# Interface replacements in a nanobody against the YolD-like protein

The target was the YolD-like protein: MENQSWGTPKIEGRGMVKWQPFASLPEQFIGISEMINDLNKVPKPIVSEDMWEQIERGLIHSMQTHEEILISYYRDGLIHDMYINVQHIEPMLKTIYCTDAFGLNTEFKFDELINMY

The starting nanobody, numbered sequentially along its chain, was: QVQLQESGGGLVQAGGSLRLSCKASGITSPILAMTWYRQAPGKERELVALIFLLGIKQTVDSVKGRFTISRDNVQNTVYLEMNNLKPEDTAVYYCNAEGQDGITEYWGQGTQVTVSS

Computed backbone of the complex, before any changes:
């Protein structure tokens, strides 16, 4: 019973005997990462009119009060959450200029926003 | 499918006023922004003013103080009030509605505005 192979943890199923050798080249490693990200991608969520109204109201509130807000945005097929402080809204560019939780500048297009908490 | 119908164009003397209307029908999903564009003969179409759902709005500098955009969400109508018109404002004015995906656009047929000197 004490068969301690001291090896790596047992990989589930010997039926997964495909070798996954990674080349040392950075380009090949980046390609594998991109493939994994593609598998996790989702369609862009549909934002209801009520949620869009809530988003627009929250952006204005943050800019006027300097209060931090939590948003969700869709970028490159993925959904992200971020705390932001809205500094300026540029309607002609459909762009929201913000600072993140570390005070670093960041920006969003209006069409990237999908939720506000 | 969203359909946009402009009205209110015409011939006016320099210094005069016009009010353009754009009525949207067939709306099945939220509209991110509604925009007035114009195109003078031999020139590229240019943005004049835009407005978001709750009234985030802006006009281009060349018409700031003379043009005012507004929106009636009950009537699904966007207005462009044009005051102190100048010959360089002569163009076909188009209404545009942008879907929340930031890609889908709907255009009206355009309305001619002619400002004589």
């Amino acid at each position: 019973m004490e068969n301690q192979s001291w090896g790596t943890p047992k990989i589930e199923g010997r039926g997964m005997v495909k070798w996954q050798p990674f080349a040392s080249l950075p380009e090949q490693f980046i390609g594998i990462s991109e493939m994994i990200n593609d598998l996790n991608k989702v369609p862009k969520p549909i934002v209801s009119e009520d949620m869009w109204e809530q988003i627009e109201r929250g952006l204005i509130h943050s800019m006027q009060t300097h209060e931090e807000i939590l948003i969700s945005y869709y970028r490159d097929g993925l959904i992200h959450d971020m705390y932001i402080n809205v500094q300026h809204i540029e309607p002609m560019l459909k762009t929201i200029y913000c600072t993140d939780a570390f005070g670093l500048n960041t920006e969003f297009k209006f069409d990237e926003l999908i939720n506000m908490y | 499918q969203v359909q946009l119908q402009e009205s209110g164009g015409g011939l006016v003397q320099a210094g005069g006023s016009l009010r353009l209307s754009c009525k949207a029908s067939g709306i099945t999903s939220p509209i991110l922004a509604m925009t007035w564009y114009r195109q003078a003969p031999g020139k590229e179409r240019e943005l004049v003013a835009l407005i978001f759902l709750l009234g985030i709005k802006q006009t281009v500098d060349s018409v700031k103080g003379r043009f005012t955009i507004s929106r009636d969400n009950v009537q699904n109508t966007v207005y462009l009030e044009m005051n102190n018109l100048k010959p360089e404002d002569t163009a076909v004015y188009y209404c545009n509605a942008e879907g929340q995906d930031g890609i889908t656009e709907y255009w009206g047929q355009g309305t001619q505005v002619t400002v004589s000197s």

All structures and binding outcomes here were computed from modelled complexes, and none was measured.

## p.Leu54Arg

The p.Leu54Arg replacement left the binder's predicted hold on the target about as it was. In CDR2, Leu54 had rested against target Glu53, Glu56 and Arg57. Arginine kept the backbone hydrogen bond to Glu56 and formed a salt bridge with Glu53, but packed only against the latter. The charge pairing may simply have offset the lost packing. The starting sequence remained the baseline.

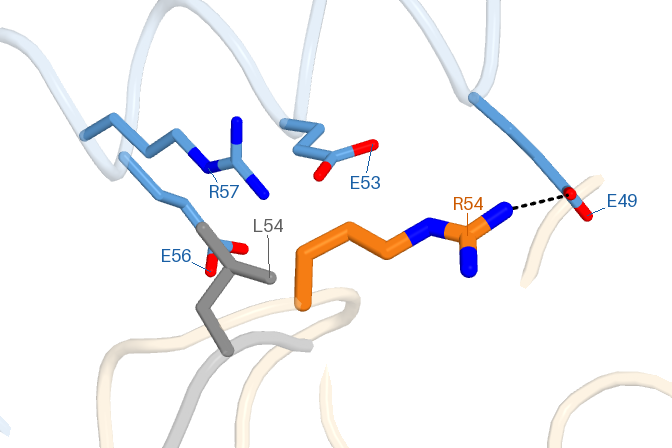
The p.Leu54Arg site, with the old side chain gray, the new one orange, and target Glu49, Glu53, Glu56 and Arg57 blue. These views use one predicted model apiece and draw its polar contacts as dashes; a bond that most other predictions lack is treated as absent in the text.

## p.Gly55Ser

With p.Gly55Ser, binding rose in the model. This CDR2 glycine had only grazed target Glu56, whereas serine hydrogen-bonded to it through both backbone and side chain. Nearby, binder Leu53 traded its backbone bond to Glu56 for packing and left target Glu53, while binder Leu54 left target Arg57. A small hydroxyl donor suits a carboxylate, which probably outweighed those losses. This mutant became the baseline.

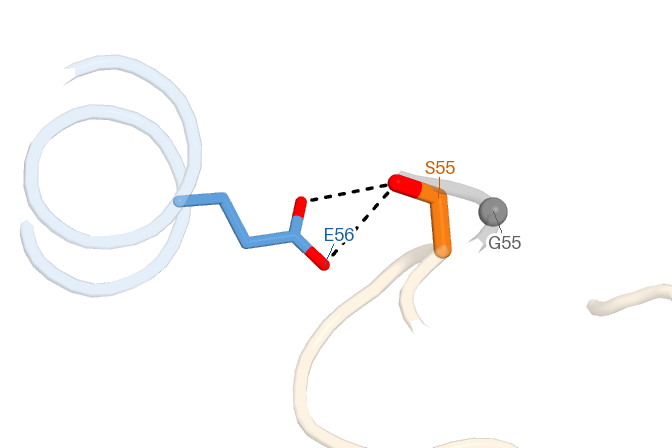
The p.Gly55Ser replacement beside target Glu56.

## p.Leu32Tyr

With p.Leu32Tyr in place, the nanobody was predicted to bind worse. Leu32 in CDR1 had lain against target Trp52, Phe110 and Asp111. Tyrosine retained those partners and added a hydrogen bond to the Asp111 backbone, so the contacts did not explain the decline. Leucine stayed.

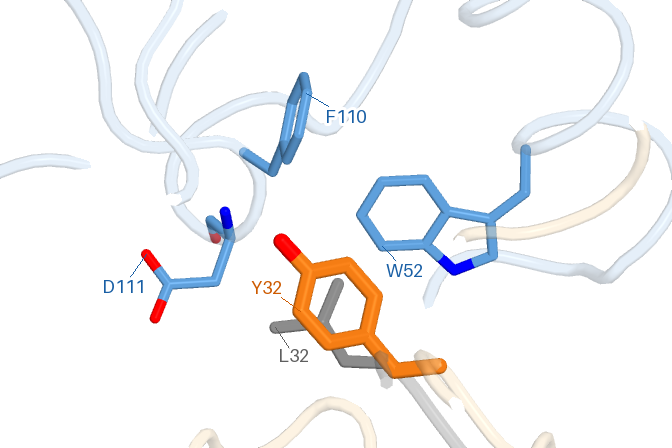
The p.Leu32Tyr site with target Trp52, Phe110 and Asp111.

## p.Phe52Asn/p.Ser55Tyr/p.Asp101Ile

Together, p.Phe52Asn/p.Ser55Tyr/p.Asp101Ile amounted to a large downgrade in predicted binding. The mutant could not be placed reliably on the target, so its contacts were unknown. It gave up the CDR2 ring that had met target Pro91, Lys94 and Phe110, along with the serine bonded to target Glu56. Asp101 in CDR3 had made only marginal contact. Either CDR2 loss could have mattered, but no replacement was isolated, and none was kept.

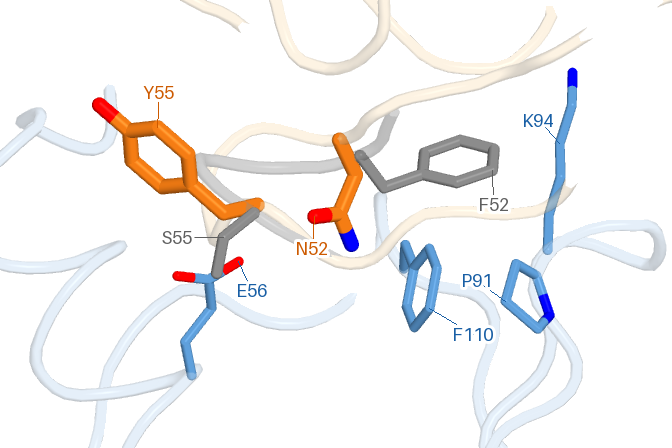
The p.Phe52Asn/p.Ser55Tyr sites, laid onto the baseline pose, with target Glu56, Pro91, Lys94 and Phe110.

## p.Leu50Phe

Built from the baseline, p.Leu50Phe was the weaker predicted binder. Leu50 in CDR2 had covered target Pro91 and Met92. Phenylalanine kept Pro91 but left Met92 for target Lys94 and Phe110. Binder Glu98 gained packing on Lys94, while binder Phe52 lost both Pro91 and Lys94. The neighbouring rings may have competed for one patch, and the replacement was dropped.

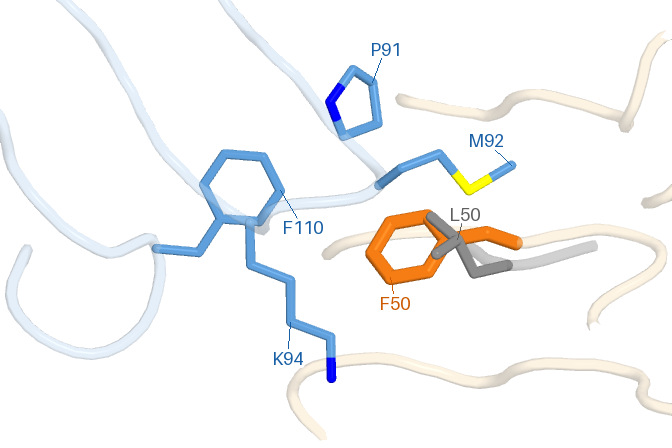
The p.Leu50Phe site with target Pro91, Met92, Lys94 and Phe110.

## p.Phe52Lys

The p.Phe52Lys replacement left the predicted hold far looser than the baseline's. No dependable bound arrangement emerged. The binder's ring had sat against target Pro91, Lys94 and Phe110, so lysine presumably sacrificed a flat nonpolar surface while bringing positive charge toward Lys94. Phenylalanine stayed.

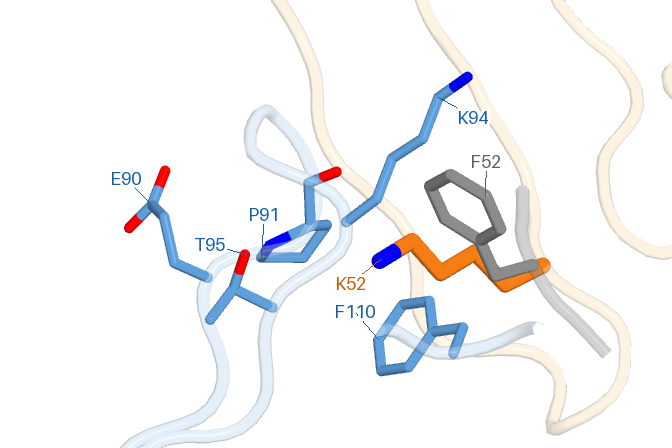
The p.Phe52Lys mutant laid onto the baseline pose, with target Glu90, Pro91, Lys94, Thr95 and Phe110.

## p.Asp101Trp

When p.Asp101Trp was tried, modelled binding dropped. The CDR3 aspartate had scarcely reached target Lys44 and Asp111, and tryptophan settled against target Lys44 and Ile46. However, binder Leu32 lost target Phe110, and binder Phe52 lost target Pro91 and Lys94. New packing at the edge seemed to come at the centre's expense, and the baseline stood.

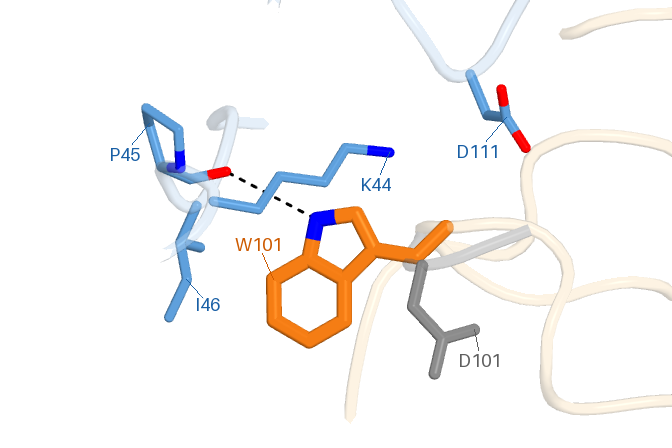
The p.Asp101Trp site with target Lys44, Pro45, Ile46 and Asp111.

## p.Leu54Val

Carrying p.Leu54Val, the nanobody was expected to bind about the same. Leucine had touched target Trp52 and Glu53 and made a backbone hydrogen bond to target Glu56. Valine retained only the Glu53 packing. Taken with the arginine result, this suggested that binder position 54 depended little on its exact side chain. The baseline kept leucine.

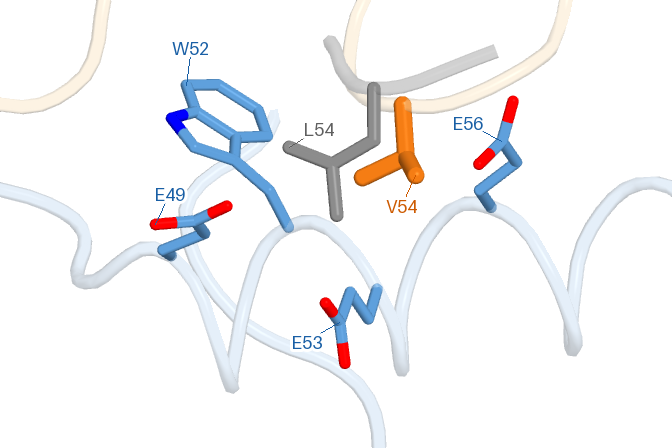
The p.Leu54Val site with target Glu49, Trp52, Glu53 and Glu56.

## p.Phe52Tyr

The p.Phe52Tyr replacement counted as an upgrade to predicted binding. Tyrosine met target Pro91, Lys94 and Phe110 just as phenylalanine had, with no new hydrogen bond to explain the gain. Unlike lysine, it preserved the aromatic ring that this patch appeared to prefer. It joined Ser55 in the baseline.

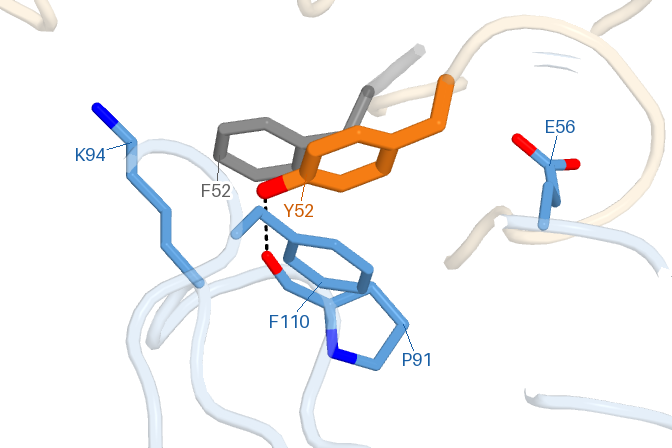
The p.Phe52Tyr site with target Glu56, Pro91, Lys94 and Phe110.

## p.Leu53Gly/p.Ile56Phe/p.Gln100Thr

The p.Leu53Gly/p.Ile56Phe/p.Gln100Thr mutant was a stronger predicted binder than the baseline. In CDR2, Ile56 had contacted target Glu56 and Phe110. Phenylalanine kept these and extended to target Trp52, Leu59, Ile60, Ile89 and Pro91, a broad hydrophobic surface well suited to a ring. Binder Gly53 largely gave up leucine's contact with Trp52. In CDR3, Thr100 lost glutamine's hydrogen bonds to target Lys44 and Val47, along with its packing.

The surroundings shifted too. Binder Pro30 gained target Ile46, binder Leu32 exchanged target Phe110 and Asp111 for Glu49, and binder Tyr52 exchanged target Pro91 for Trp52. Better hydrophobic coverage was a plausible reason for the gain, but no single replacement could be credited. All three were carried forward.

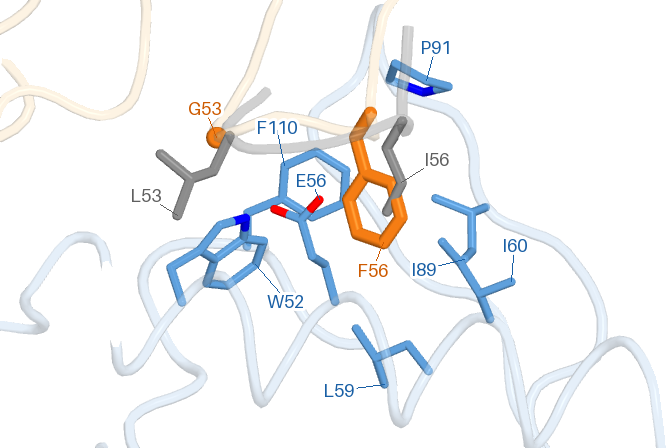
The p.Leu53Gly/p.Ile56Phe sites with target Trp52, Glu56, Leu59, Ile60, Ile89, Pro91 and Phe110.

## p.Ser55Asp

The p.Ser55Asp replacement made the computed hold much looser. Aspartate kept the backbone hydrogen bond to target Glu56 and touched target Ile60, but lost serine's side-chain bond and put a negative charge beside Glu56. Turning a hydrogen bond into a repulsion was the likely cost, and serine stayed.

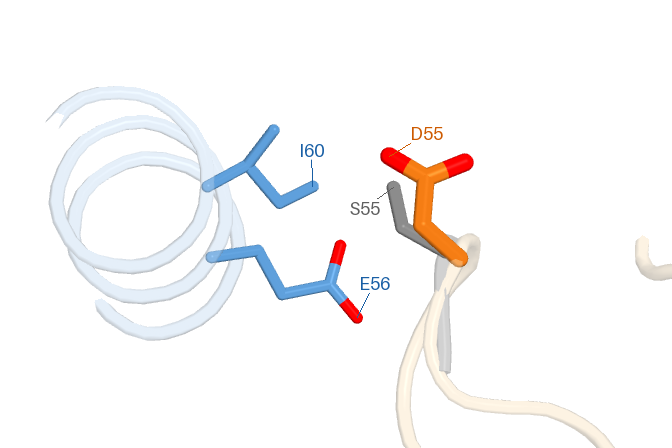
The p.Ser55Asp replacement near target Glu56 and Ile60.

## p.Leu32Met

On trying p.Leu32Met, the model showed a steep fall in binding. Leucine had packed against target Glu49 and Trp52, and methionine held only Trp52. Binder Pro30 moved from target Ile46 and Ser48 to Glu49, while binder Gln58 gained a hydrogen bond to target Glu90. As tyrosine had also fared worse, leucine's compact, branched shape may have seated CDR1 better. It was retained.

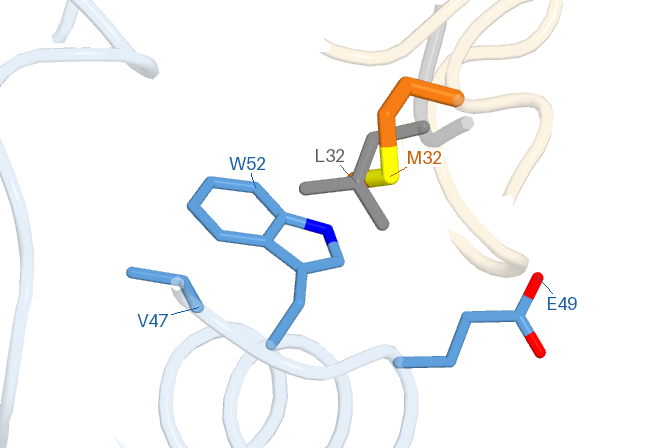
The p.Leu32Met site with target Val47, Glu49 and Trp52.

## p.Leu50Tyr

With p.Leu50Tyr in place, the expected binding was worse. Tyrosine kept leucine's contact with target Pro91 but exchanged target Met92 for Lys94. Phenylalanine had also abandoned Met92, which suggested that an aliphatic side chain fitted this spot better than a ring. The baseline was unchanged.

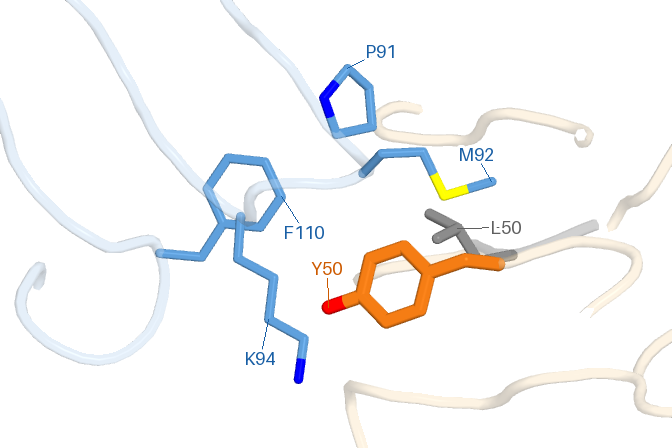
The p.Leu50Tyr site with target Pro91, Met92, Lys94 and Phe110.

## p.Leu32Ile/p.Leu54Phe/p.Phe56Trp

The p.Leu32Ile/p.Leu54Phe/p.Phe56Trp combination was a major downgrade to computed binding. It gave no trustworthy complex from which to read contacts. Beforehand, binder Leu32 had met target Glu49 and Trp52, binder Leu54 had met target Glu53, and binder Phe56 had covered the hydrophobic patch. Altered branching or added bulk might have spoiled the fit, but this mutant could not separate them. It was discarded.

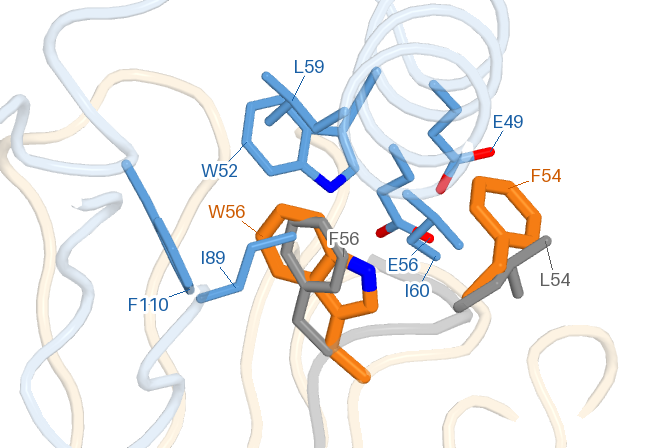
The p.Leu54Phe/p.Phe56Trp sites with target Glu49, Trp52, Glu56, Leu59, Ile60, Ile89 and Phe110.

## p.Gln58Asp

Made from the baseline, p.Gln58Asp was the stronger binder by prediction. Gln58 in CDR2 had lain against target Pro91 and Met92 and hydrogen-bonded to the Met92 backbone. Aspartate kept only the Met92 packing and sat near the like-charged target Glu90. These apparently unfavourable changes did not account for the improvement. The mutant became the baseline.

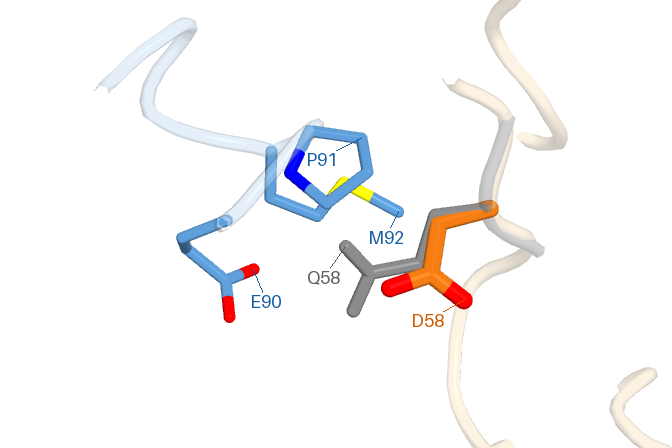
The p.Gln58Asp site with target Glu90, Pro91 and Met92.

## p.Met34Trp

The p.Met34Trp replacement loosened the modelled hold greatly. Neither side chain at this CDR1 position made lasting contact with the target. Even so, binder Pro30 slid from target Ile46 and Ser48 to Glu49, binder Leu32 lost Glu49, and binder Phe56 gained target Pro91. The bulky indole may have displaced CDR1 from within the nanobody. Methionine stayed.

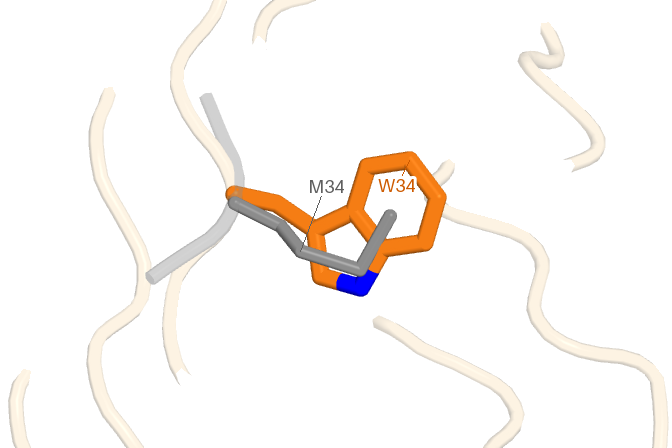
The p.Met34Trp site, with no target residue near enough to be drawn.

## p.Lys57Pro

With p.Lys57Pro, predicted binding declined. Lysine and proline alike only brushed target Pro91. Elsewhere, binder Tyr52 switched from target Trp52 to Pro91, binder Leu32 switched from target Glu49 to Asp111, binder Leu54 lost target Glu53, and binder Thr100 gained target Val47. Proline's restricted backbone may have reshaped CDR2 and tilted the interface. Lysine was kept.

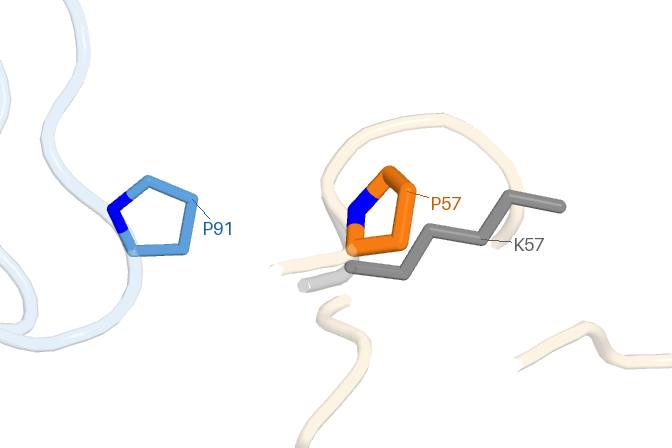
The p.Lys57Pro replacement near target Pro91.

## p.Phe56Trp

Carrying p.Phe56Trp alone, the nanobody was predicted to bind far worse. Phenylalanine had nestled among target Trp52, Glu56, Leu59, Ile60, Ile89 and Phe110, whereas the mutant found no convincing placement. The indole was probably too large for that space. This replacement could also have sufficed to sink the earlier triple mutant containing it, and it was not kept.

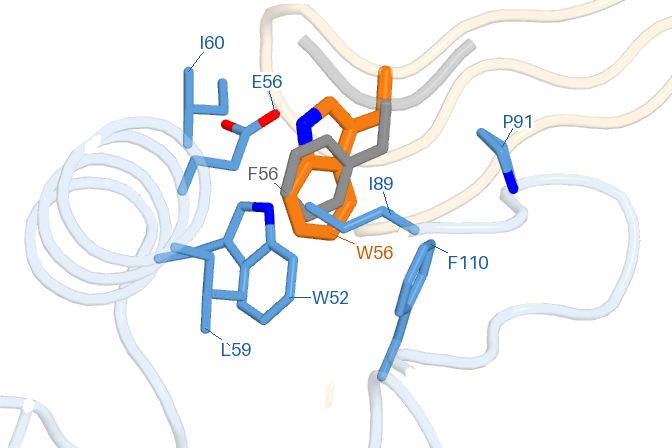
The p.Phe56Trp site with target Trp52, Glu56, Leu59, Ile60, Ile89, Pro91 and Phe110.

## The resulting nanobody

The best design carried p.Phe52Tyr/p.Leu53Gly/p.Gly55Ser/p.Ile56Phe/p.Gln58Asp/p.Gln100Thr. It was predicted to bind far better than the start, and its interface was modelled with confidence.

Its sequence was: QVQLQESGGGLVQAGGSLRLSCKASGITSPILAMTWYRQAPGKERELVALIYGLSFKDTVDSVKGRFTISRDNVQNTVYLEMNNLKPEDTAVYYCNAEGTDGITEYWGQGTQVTVSS

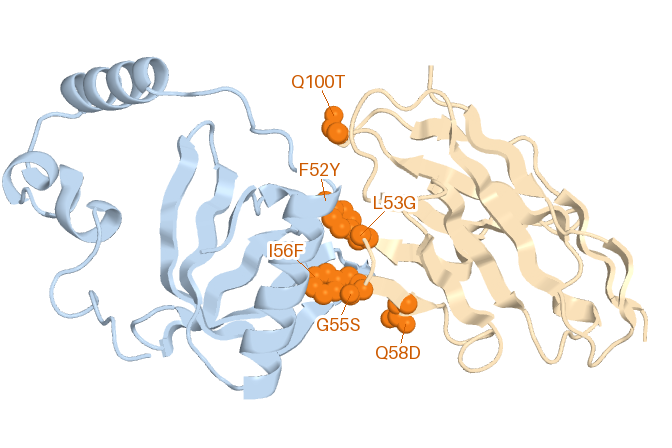
The whole final complex, with the target pale blue, the binder pale orange and side chains that differ from the start as orange spheres.

## What the predictions favoured against this target

The predictions favoured an interface centred on CDR2. Binder position 56 did best with phenylalanine against target Trp52, Leu59, Ile60, Ile89 and Phe110, although it arrived alongside other replacements. Binder position 52 called for an aromatic ring, preferably tyrosine, and position 55 for a small hydrogen-bond donor facing target Glu56.

Leucine was preferred at binder position 50, over target Pro91 and Met92, and at position 32, against target Glu49 and Trp52. Binder position 54 tolerated arginine or valine, and aspartate was favoured at 58 for unclear reasons. The final model also had salt bridges from binder Arg71 to target Glu49 and from binder Glu98 to target Lys94, though neither position was varied.

The binder changes to avoid, by these predictions, were lysine at 52, negative charge at 55, tryptophan at 34, 56 or 101, aromatic rings at 50, tyrosine or methionine at 32, and proline at 57. Larger side chains that gained contacts locally tended to weaken predicted binding when established packing was lost in exchange.